Side-chain replacements in a minibinder against a Ruminococcus helix-turn-helix protein

The target was a DNA-binding helix-turn-helix protein from Ruminococcus, or possibly one domain of it. Its site comprised several helices and adjoining loops, with hydrophobic side chains interspersed among charged and polar ones.

Target sequence: MKNKTNVAAAVGERIRQFRTRQHLSQEELAFASEIHPAYIGKVERGEKCPTIETVSKIANGLKVSIPKLLDIDSNTEVGEEDAFHRIKVAMNGLSPEQMVKIAQIVEEITDFTQEPS

Starting binder, 66 residues in two helices joined by a loop: SEARRQRLASDIREALGELYTQIMGKERMIEEYGLENNPEAIESLFEAIKIYFYLLESLAKIEAMA

Co-folded model of the target and the binder:
Amino acid sequence: MKNKTNVAAAVGERIRQFRTRQHLSQEELAFASEIHPAYIGKVERGEKCPTIETVSKIANGLKVSIPKLLDIDSNTEVGEEDAFHRIKVAMNGLSPEQMVKIAQIVEEITDFTQEPS
Amino acid sequence: SEARRQRLASDIREALGELYTQIMGKERMIEEYGLENNPEAIESLFEAIKIYFYLLESLAKIEAMA
């Protein structure tokens, strides 16, 4: 896989769309985000995967919420079942202890916020 | 109950801290082992980031119920 990853390219394209909509150059976004301009270009092209810190800085520079910036598969508004799928994918690097904790918390959030009837 | 709400909020905060550390670890491994073009590694990273922000949003909602 030399040319792109599906997710990284999608995130980069959303960053470019928000930047150009605000009439910012890559250098201007880099300055607003406190990130090197060359890195912004690589991220937008999907050549580099931004860190969580970089995502946060870019979102701040673009004045857009992080969830909105990362909404690359906008059909995922289904709640906890979708969250379990995302946890399962993320498990390819998280400790078993953390997986259990996250699963329990997601279940508790759902239970705590379930409909009044 | 209020006690249940407070315990849940505390658990979310703890999970956020631990998950952030795991995300940093994923980022370090991607850089260290040159995994920028590995689809599984990148998907794992971004899914962890999405979970992080899901929990952060949930915490805000739980805190607002106080």
């Amino acid at each position: 896989m030399k040319n792109k990853t599906n997710v990284a390219a999608a995130v980069g394209e959303r960053i470019r769309q928000f930047r150009t909509r605000q009439h910012l150059s890559q250098e201007e976004l880099a300055f607003a985000s406190e990130i090197h301009p060359a890195y912004i270009g690589k991220v937008e092209r999907g050549e580099k995967c931004p860190t969580i810190e970089t995502v946060s800085k870019i979102a701040n520079g673009l004045k857009v919420s992080i969830p909105k910036l990362l909404d690359i598969d906008s059909n995922t508004e289904v709640g906890e079942e979708d969250a379990f799928h995302r946890i399962k994918v993320a498990m390819n690097g998280l400790s078993p202890e953390q997986m259990v904790k996250i699963a329990q918390i997601v279940e508790e959030i759902t239970d705590f916020t379930q409909e009044p009837s | 109950s209020e006690a249940r709400r407070q315990r849940l909020a505390s658990d979310i905060r703890e999970a956020l801290g631990e998950l952030y550390t795991q995300i940093m670890g994923k980022e370090r491994m991607i850089e260290e082992y040159g995994l920028e073009n590995n689809p599984e590694a990148i998907e794992s990273l971004f899914e962890a980031i999405k979970i992080y922000f899901y929990l952060l949003e949930s915490l805000a909602k739980i805190e607002a119920m106080a």

All structures and binding effects described here were predicted by computation, and none was measured. Each candidate was made from, and compared with, the best design so far, termed the reference. Replacements always refer to the binder.

S44P altered a serine in the second helix that only grazed target V89, A90 and N92. Compared with the starting design, it produced equivalent predicted binding and was not kept. The proline rested against target N92, while binder E43 gained contact with target V7 and binder E47 lost contact with target R86. These changes may have offset one another.

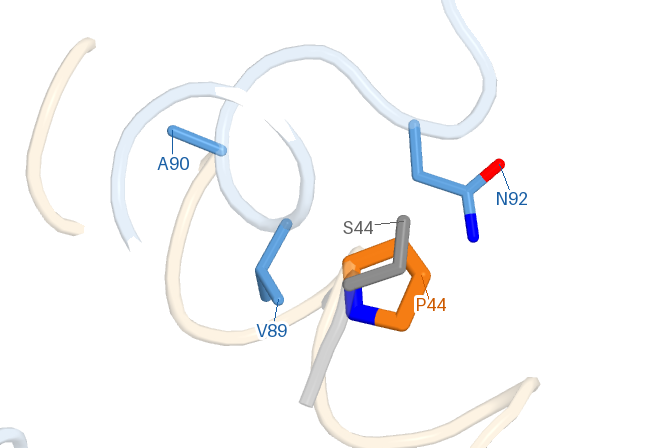
S44P beside target V89, A90 and N92, with the old side chain in gray, the new one in orange and target residues in blue. Only one of the repeated predictions is pictured each time, with dashes for its possible hydrogen bonds; the text follows the consensus of the predictions, so the two can differ.

M65F replaced a methionine near the binder's C-terminus that lay against target F112. The variant was predicted to bind about as well, and the reference stood. The phenylalanine also met F112, but binder R4 no longer did, suggesting that the ring merely redistributed contact around this residue.

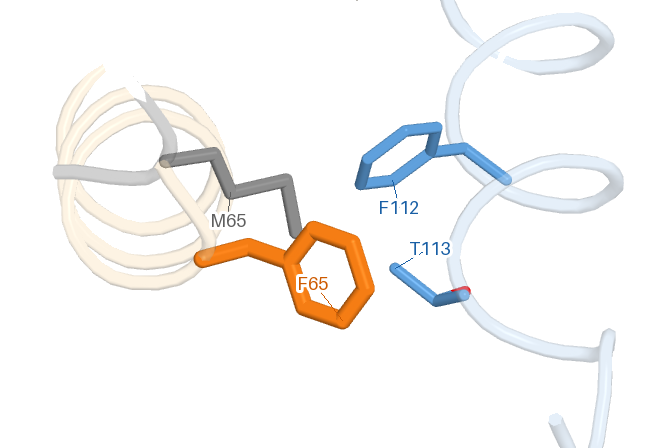
M65F with target F112 and T113.

I23L changed a first-helix isoleucine that touched target I52. When binding was assessed, the variant was predicted to bind less strongly than the reference and was set aside. It could not be placed reliably on the target, so its contacts were unknown. The β-branched shape of isoleucine may have mattered, but this remained conjecture.

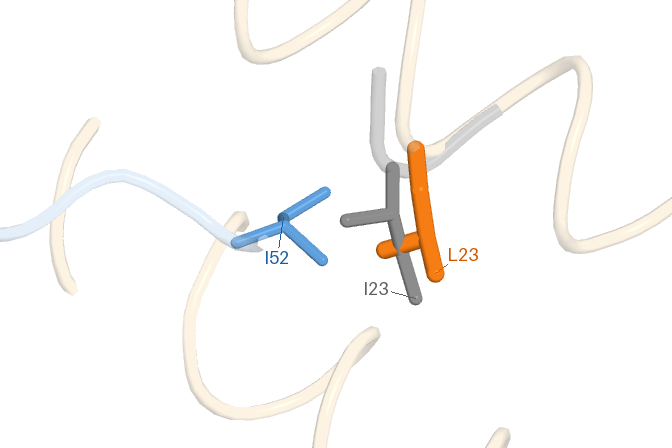
I23L with target I52.

E43R reversed the charge of a second-helix glutamate that lay against target V89. Binding was expected to be stronger than the reference's, and this candidate became the reference. The arginine formed a salt bridge with target D73. A long, positive side chain probably suited the surroundings of this acidic loop residue better than another carboxylate did.

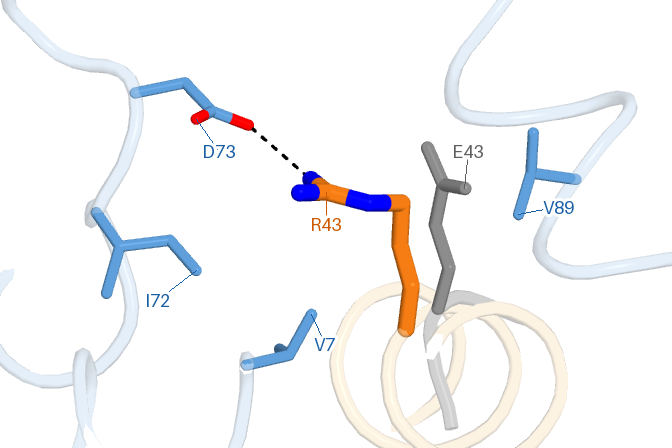
E43R among target V7, I72, D73 and V89.

S44P was then made in the presence of binder R43, where the serine formed a hydrogen bond to the backbone of target V89. The predicted consequence was preserved binding, and the serine stayed. Proline, which has no hydroxyl to offer, only skimmed target V89, A90 and N92, and binder K26 lost its hydrogen bond to the backbone of target A90. The contacts did not explain why these losses were tolerated.

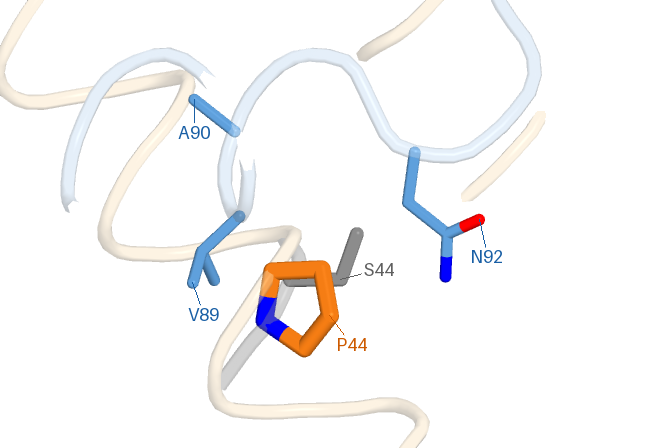
S44P near target V89, A90 and N92.

K26Y replaced the first-helix lysine that donated that hydrogen bond to target A90. Set against the reference, the variant was a weaker binder in the prediction and was dropped. No dependable bound arrangement emerged. Possibly a rigid aromatic ring could not reach the backbone as the flexible lysine had.

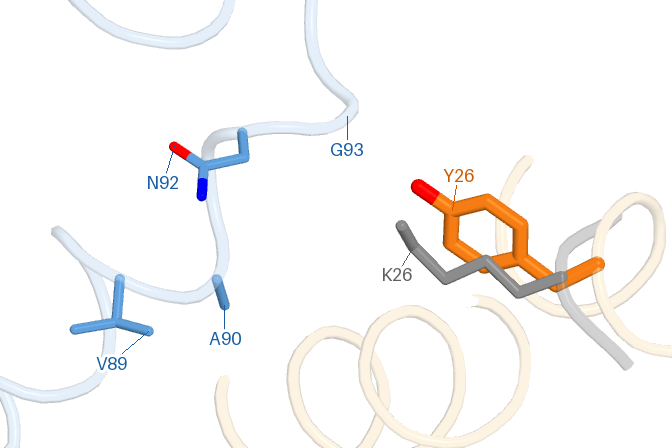
K26Y with target V89, A90, N92 and G93.

Q22N shortened a first-helix glutamine that touched target L94. The replacement produced tighter predicted binding than the reference and was carried forward. The asparagine kept the L94 contact and added a hydrogen bond to the backbone of target N92. The shorter amide was probably better positioned for this loop, enough to outweigh a new approach of binder R43 to the like-charged target R86.

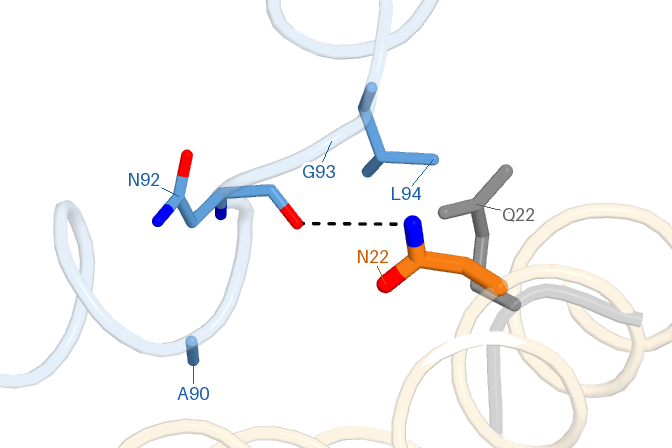
Q22N with target A90, N92, G93 and L94.

D11Y, K50V and S58I were made together. Binder D11, in the first helix, had touched target I105 near the like-charged E108. In the second helix, K50 had lain against target P67 and L70 near R86, and binder S58 against target I109. The variant was predicted to bind far worse and was discarded. The new residues kept those hydrophobic partners, and the tyrosine also touched target E108. However, the binder shifted: its R4 left target F112, its I12 left target I109, and its N22 lost the bond to target N92. Altered bulk may have unseated the helices, although no single replacement could be blamed.

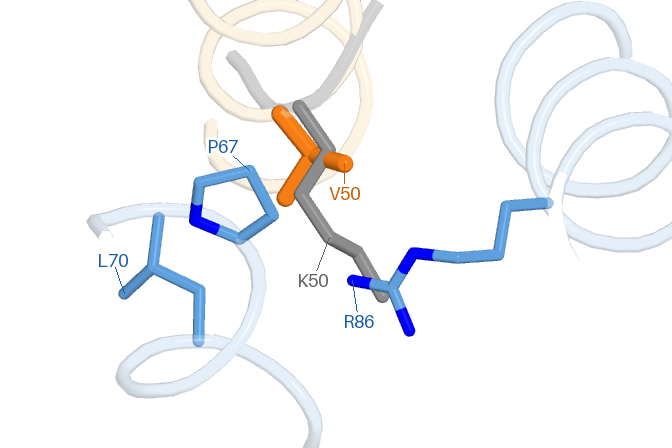
K50V with target P67, L70 and R86.

K50I changed only that lysine, which had contacted target P67 and L70 close to the positive R86. Assessed against the target, the variant was computed to bind less strongly than the reference, so lysine remained. The isoleucine kept both contacts and reached target A90, while binder I51 and Y54 gained target M91 and I87, respectively. Yet binder N22 exchanged target N92 and L94 for a hydrogen bond to Q98, and binder K26 lost its bond to target A90. The added hydrophobic contact apparently did not repay the loss of these backbone bonds.

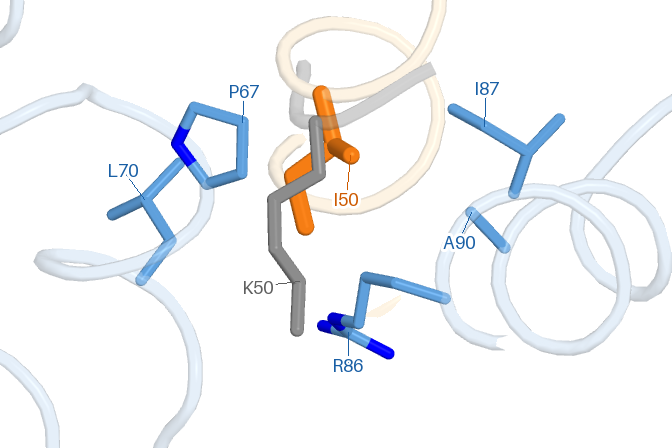
K50I among target P67, L70, R86, I87 and A90.

A15E, A48E and L55I were combined in one candidate. In the first helix, A15 had brushed target I102 and I105; in the second, A48 had sat against target A90, and binder L55 had lightly touched target I105 and I109. Binding was expected to be far weaker than the reference's, and none was retained. Binder E15 met target I105, but the glutamate at 48 found no stable partner and the isoleucine only grazed target I102. Binder L8 and D11 lost target I109 and I105, respectively, and binder E14 lost its salt bridge with target K101. Larger, charged residues facing nonpolar surface were a plausible cause, but their effects were not separated.

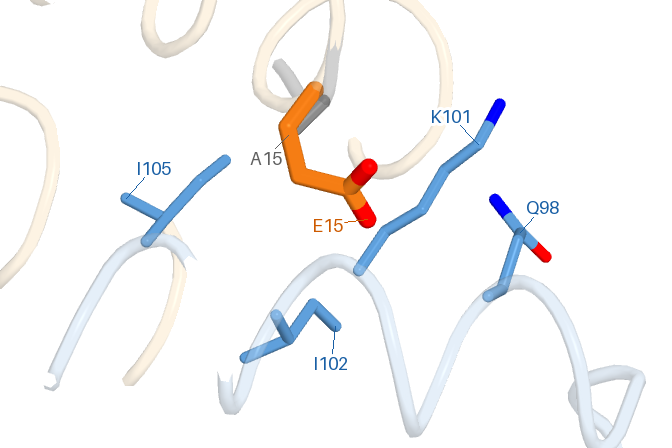
A15E with target Q98, K101, I102 and I105.

E18V removed a first-helix glutamate that formed a salt bridge with target K101. The modelled consequence was strengthened binding, and the candidate became the reference. The valine lay against target Q98, and binder E14 also lost its salt bridge with K101. Exposed ion pairs often contribute little because water competes for them, so a compact nonpolar contact may have been worth more here.

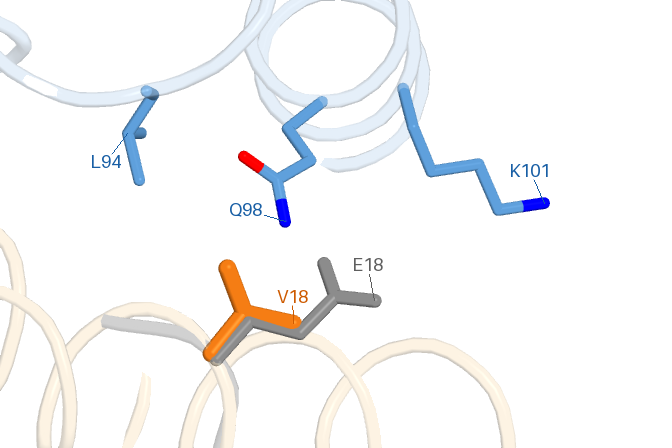
E18V with target L94, Q98 and K101.

I42V trimmed an isoleucine early in the second helix that contacted target V7, A8 and C49. Set against the reference, the variant was a stronger predicted binder and was adopted. Valine kept the same partners, and binder R43 gained contact with target V7. The smaller side chain may have let this end of the helix settle more closely.

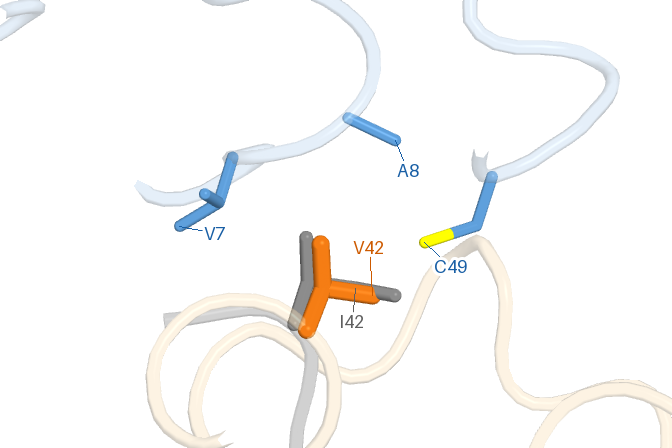
I42V with target V7, A8 and C49.

E27A truncated a first-helix glutamate that touched target T51 and hydrogen-bonded to the backbone of target I52. It produced looser predicted binding than the reference and was not kept. Alanine still touched T51 but could not make the bond. Binder I49 and I51 gained target T51 and I87, whereas binder I30, E36 and F46 lost target C49, K48 and L70, respectively. The glutamate had probably helped to hold this region in register.

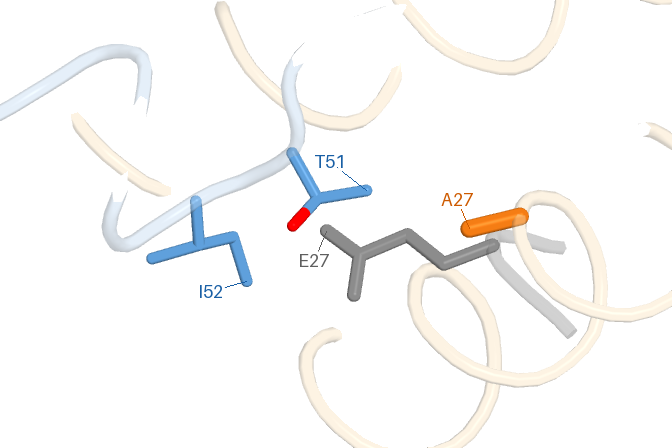
E27A with target T51 and I52.

D11E lengthened the first-helix aspartate that rested on target I105. The variant was predicted to bind about as well, leaving the reference unchanged. Glutamate kept that contact and formed a salt bridge with target K101, but also approached target E108. Attraction and repulsion may have roughly cancelled.

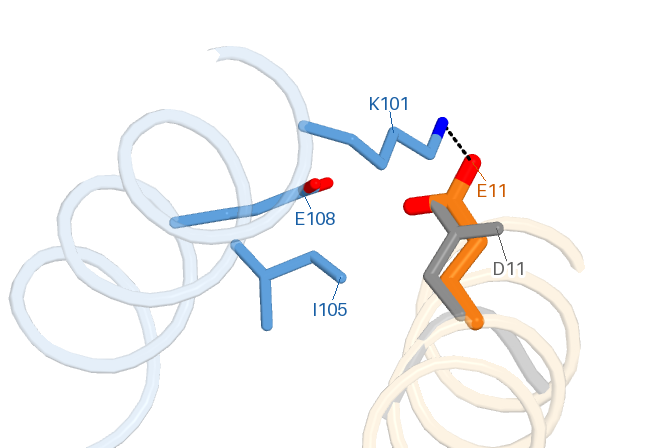
D11E with target K101, I105 and E108.

F53W enlarged a second-helix ring that lay against target I52 and I66. On assessment, the variant was computed to bind about as strongly as the reference, and phenylalanine stayed. Tryptophan retained target I66 and traded I52 for P67, apparently an even exchange of hydrophobic surface.

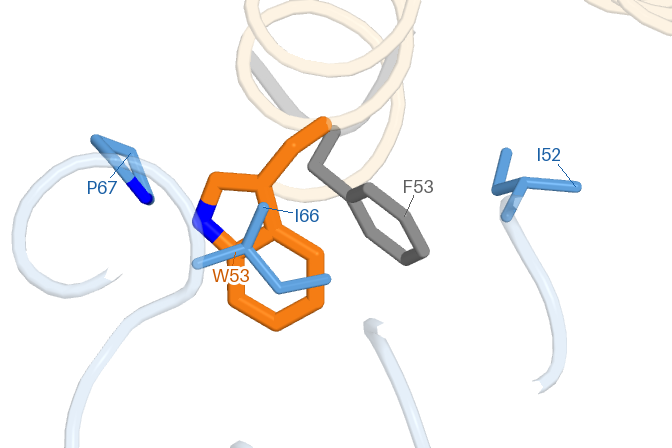
F53W with target I52, I66 and P67.

M24K, S44P and I51L were introduced together. In the first helix, M24 had made no persistent target contact. In the second, S44 had touched target V89 and bonded to its backbone, and binder I51 had only brushed target A90 and M91. Binding was expected to be stronger than the reference's, and all three were carried forward. The lysine formed a salt bridge with target E53, the proline lay against target V89 and N92, and the leucine settled on target A90. Binder A15 and V18 gained target I102 and L94, respectively, and binder K26 moved its hydrogen bond from target A90 to N92. Binder Y20 left target I52, and binder R43 was no longer close to target R86. Because S44P alone had been neutral in earlier references, the new salt bridge or the leucine's fit may have contributed, but neither was tested alone.

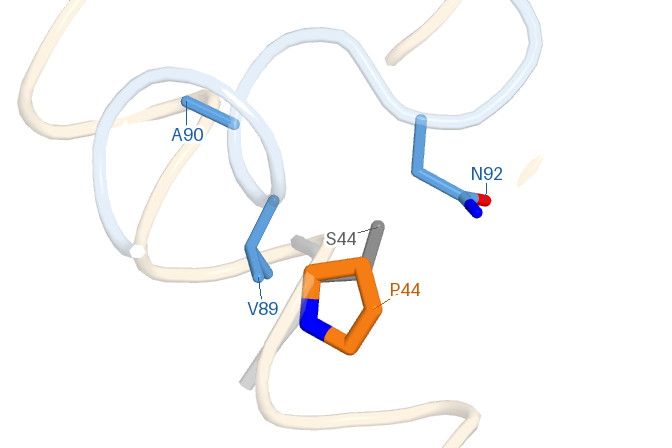
S44P alongside target V89, A90 and N92.

D11Q neutralized the aspartate, which in this reference touched target I105 and paired with target K101 while lying near E108. The predicted consequence was preserved binding, and the replacement was not adopted. Glutamine kept only the I105 contact, and binder P39 lost target T5. Removing an attraction and a repulsion together probably left little net change.

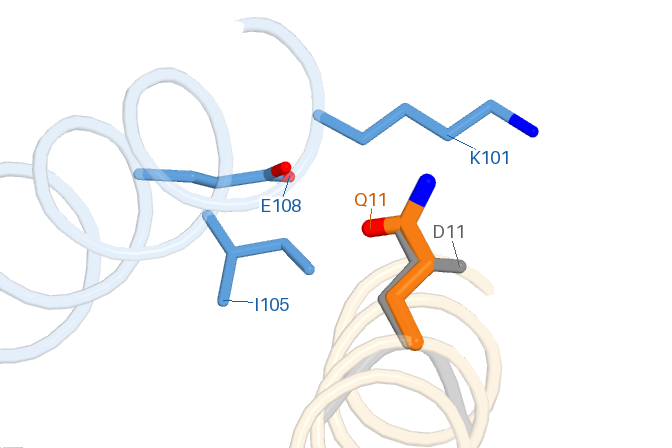
D11Q with target K101, I105 and E108.

The best design overall carried E18V, Q22N, M24K, I42V, E43R, S44P and I51L. It was predicted to bind far better than the starting design, and its interface was modelled with confidence.

Final sequence: SEARRQRLASDIREALGVLYTNIKGKERMIEEYGLENNPEAVRPLFEAIKLYFYLLESLAKIEAMA

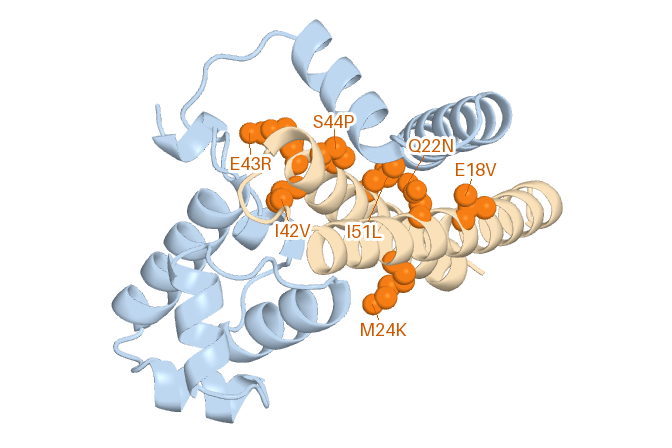
The whole final complex, with the target in pale blue, the binder in pale orange and side chains that differ from the start as orange spheres.

Taken together, the predictions favored a broad hydrophobic face held in place by well-positioned polar groups. Binder L8, I12, A15, L19, Y54, I62 and M65 covered the target helix running from I102 to F112, while binder I23, F46, I49, Y52 and F53 covered the surface around target V7, I52, I66 and L70. Most of these were never varied, so their roles were inferred from contacts. Shape appeared to count for more than bulk: valine was preferred at binder positions 18 and 42 and isoleucine over leucine at 23, whereas larger aromatic residues at 53 and 65 brought no gain.

Among the binder's polar residues, the predictions favored those reaching the target backbone, namely asparagine at 22 and lysine at 26 for target N92, and glutamate at 27 for target I52. They also favored arginine at 43 opposite target D73 and, as a set, lysine at 24 opposite target E53 with proline at 44 and leucine at 51. Binder position 11 accepted aspartate, glutamate or glutamine. They disfavored tyrosine at 26, alanine at 27 and isoleucine in place of lysine at 50. The largest predicted losses came from combinations, one putting hydrophobic residues at polar positions 11, 50 and 58, and the other including glutamates at the small alanine positions 15 and 48.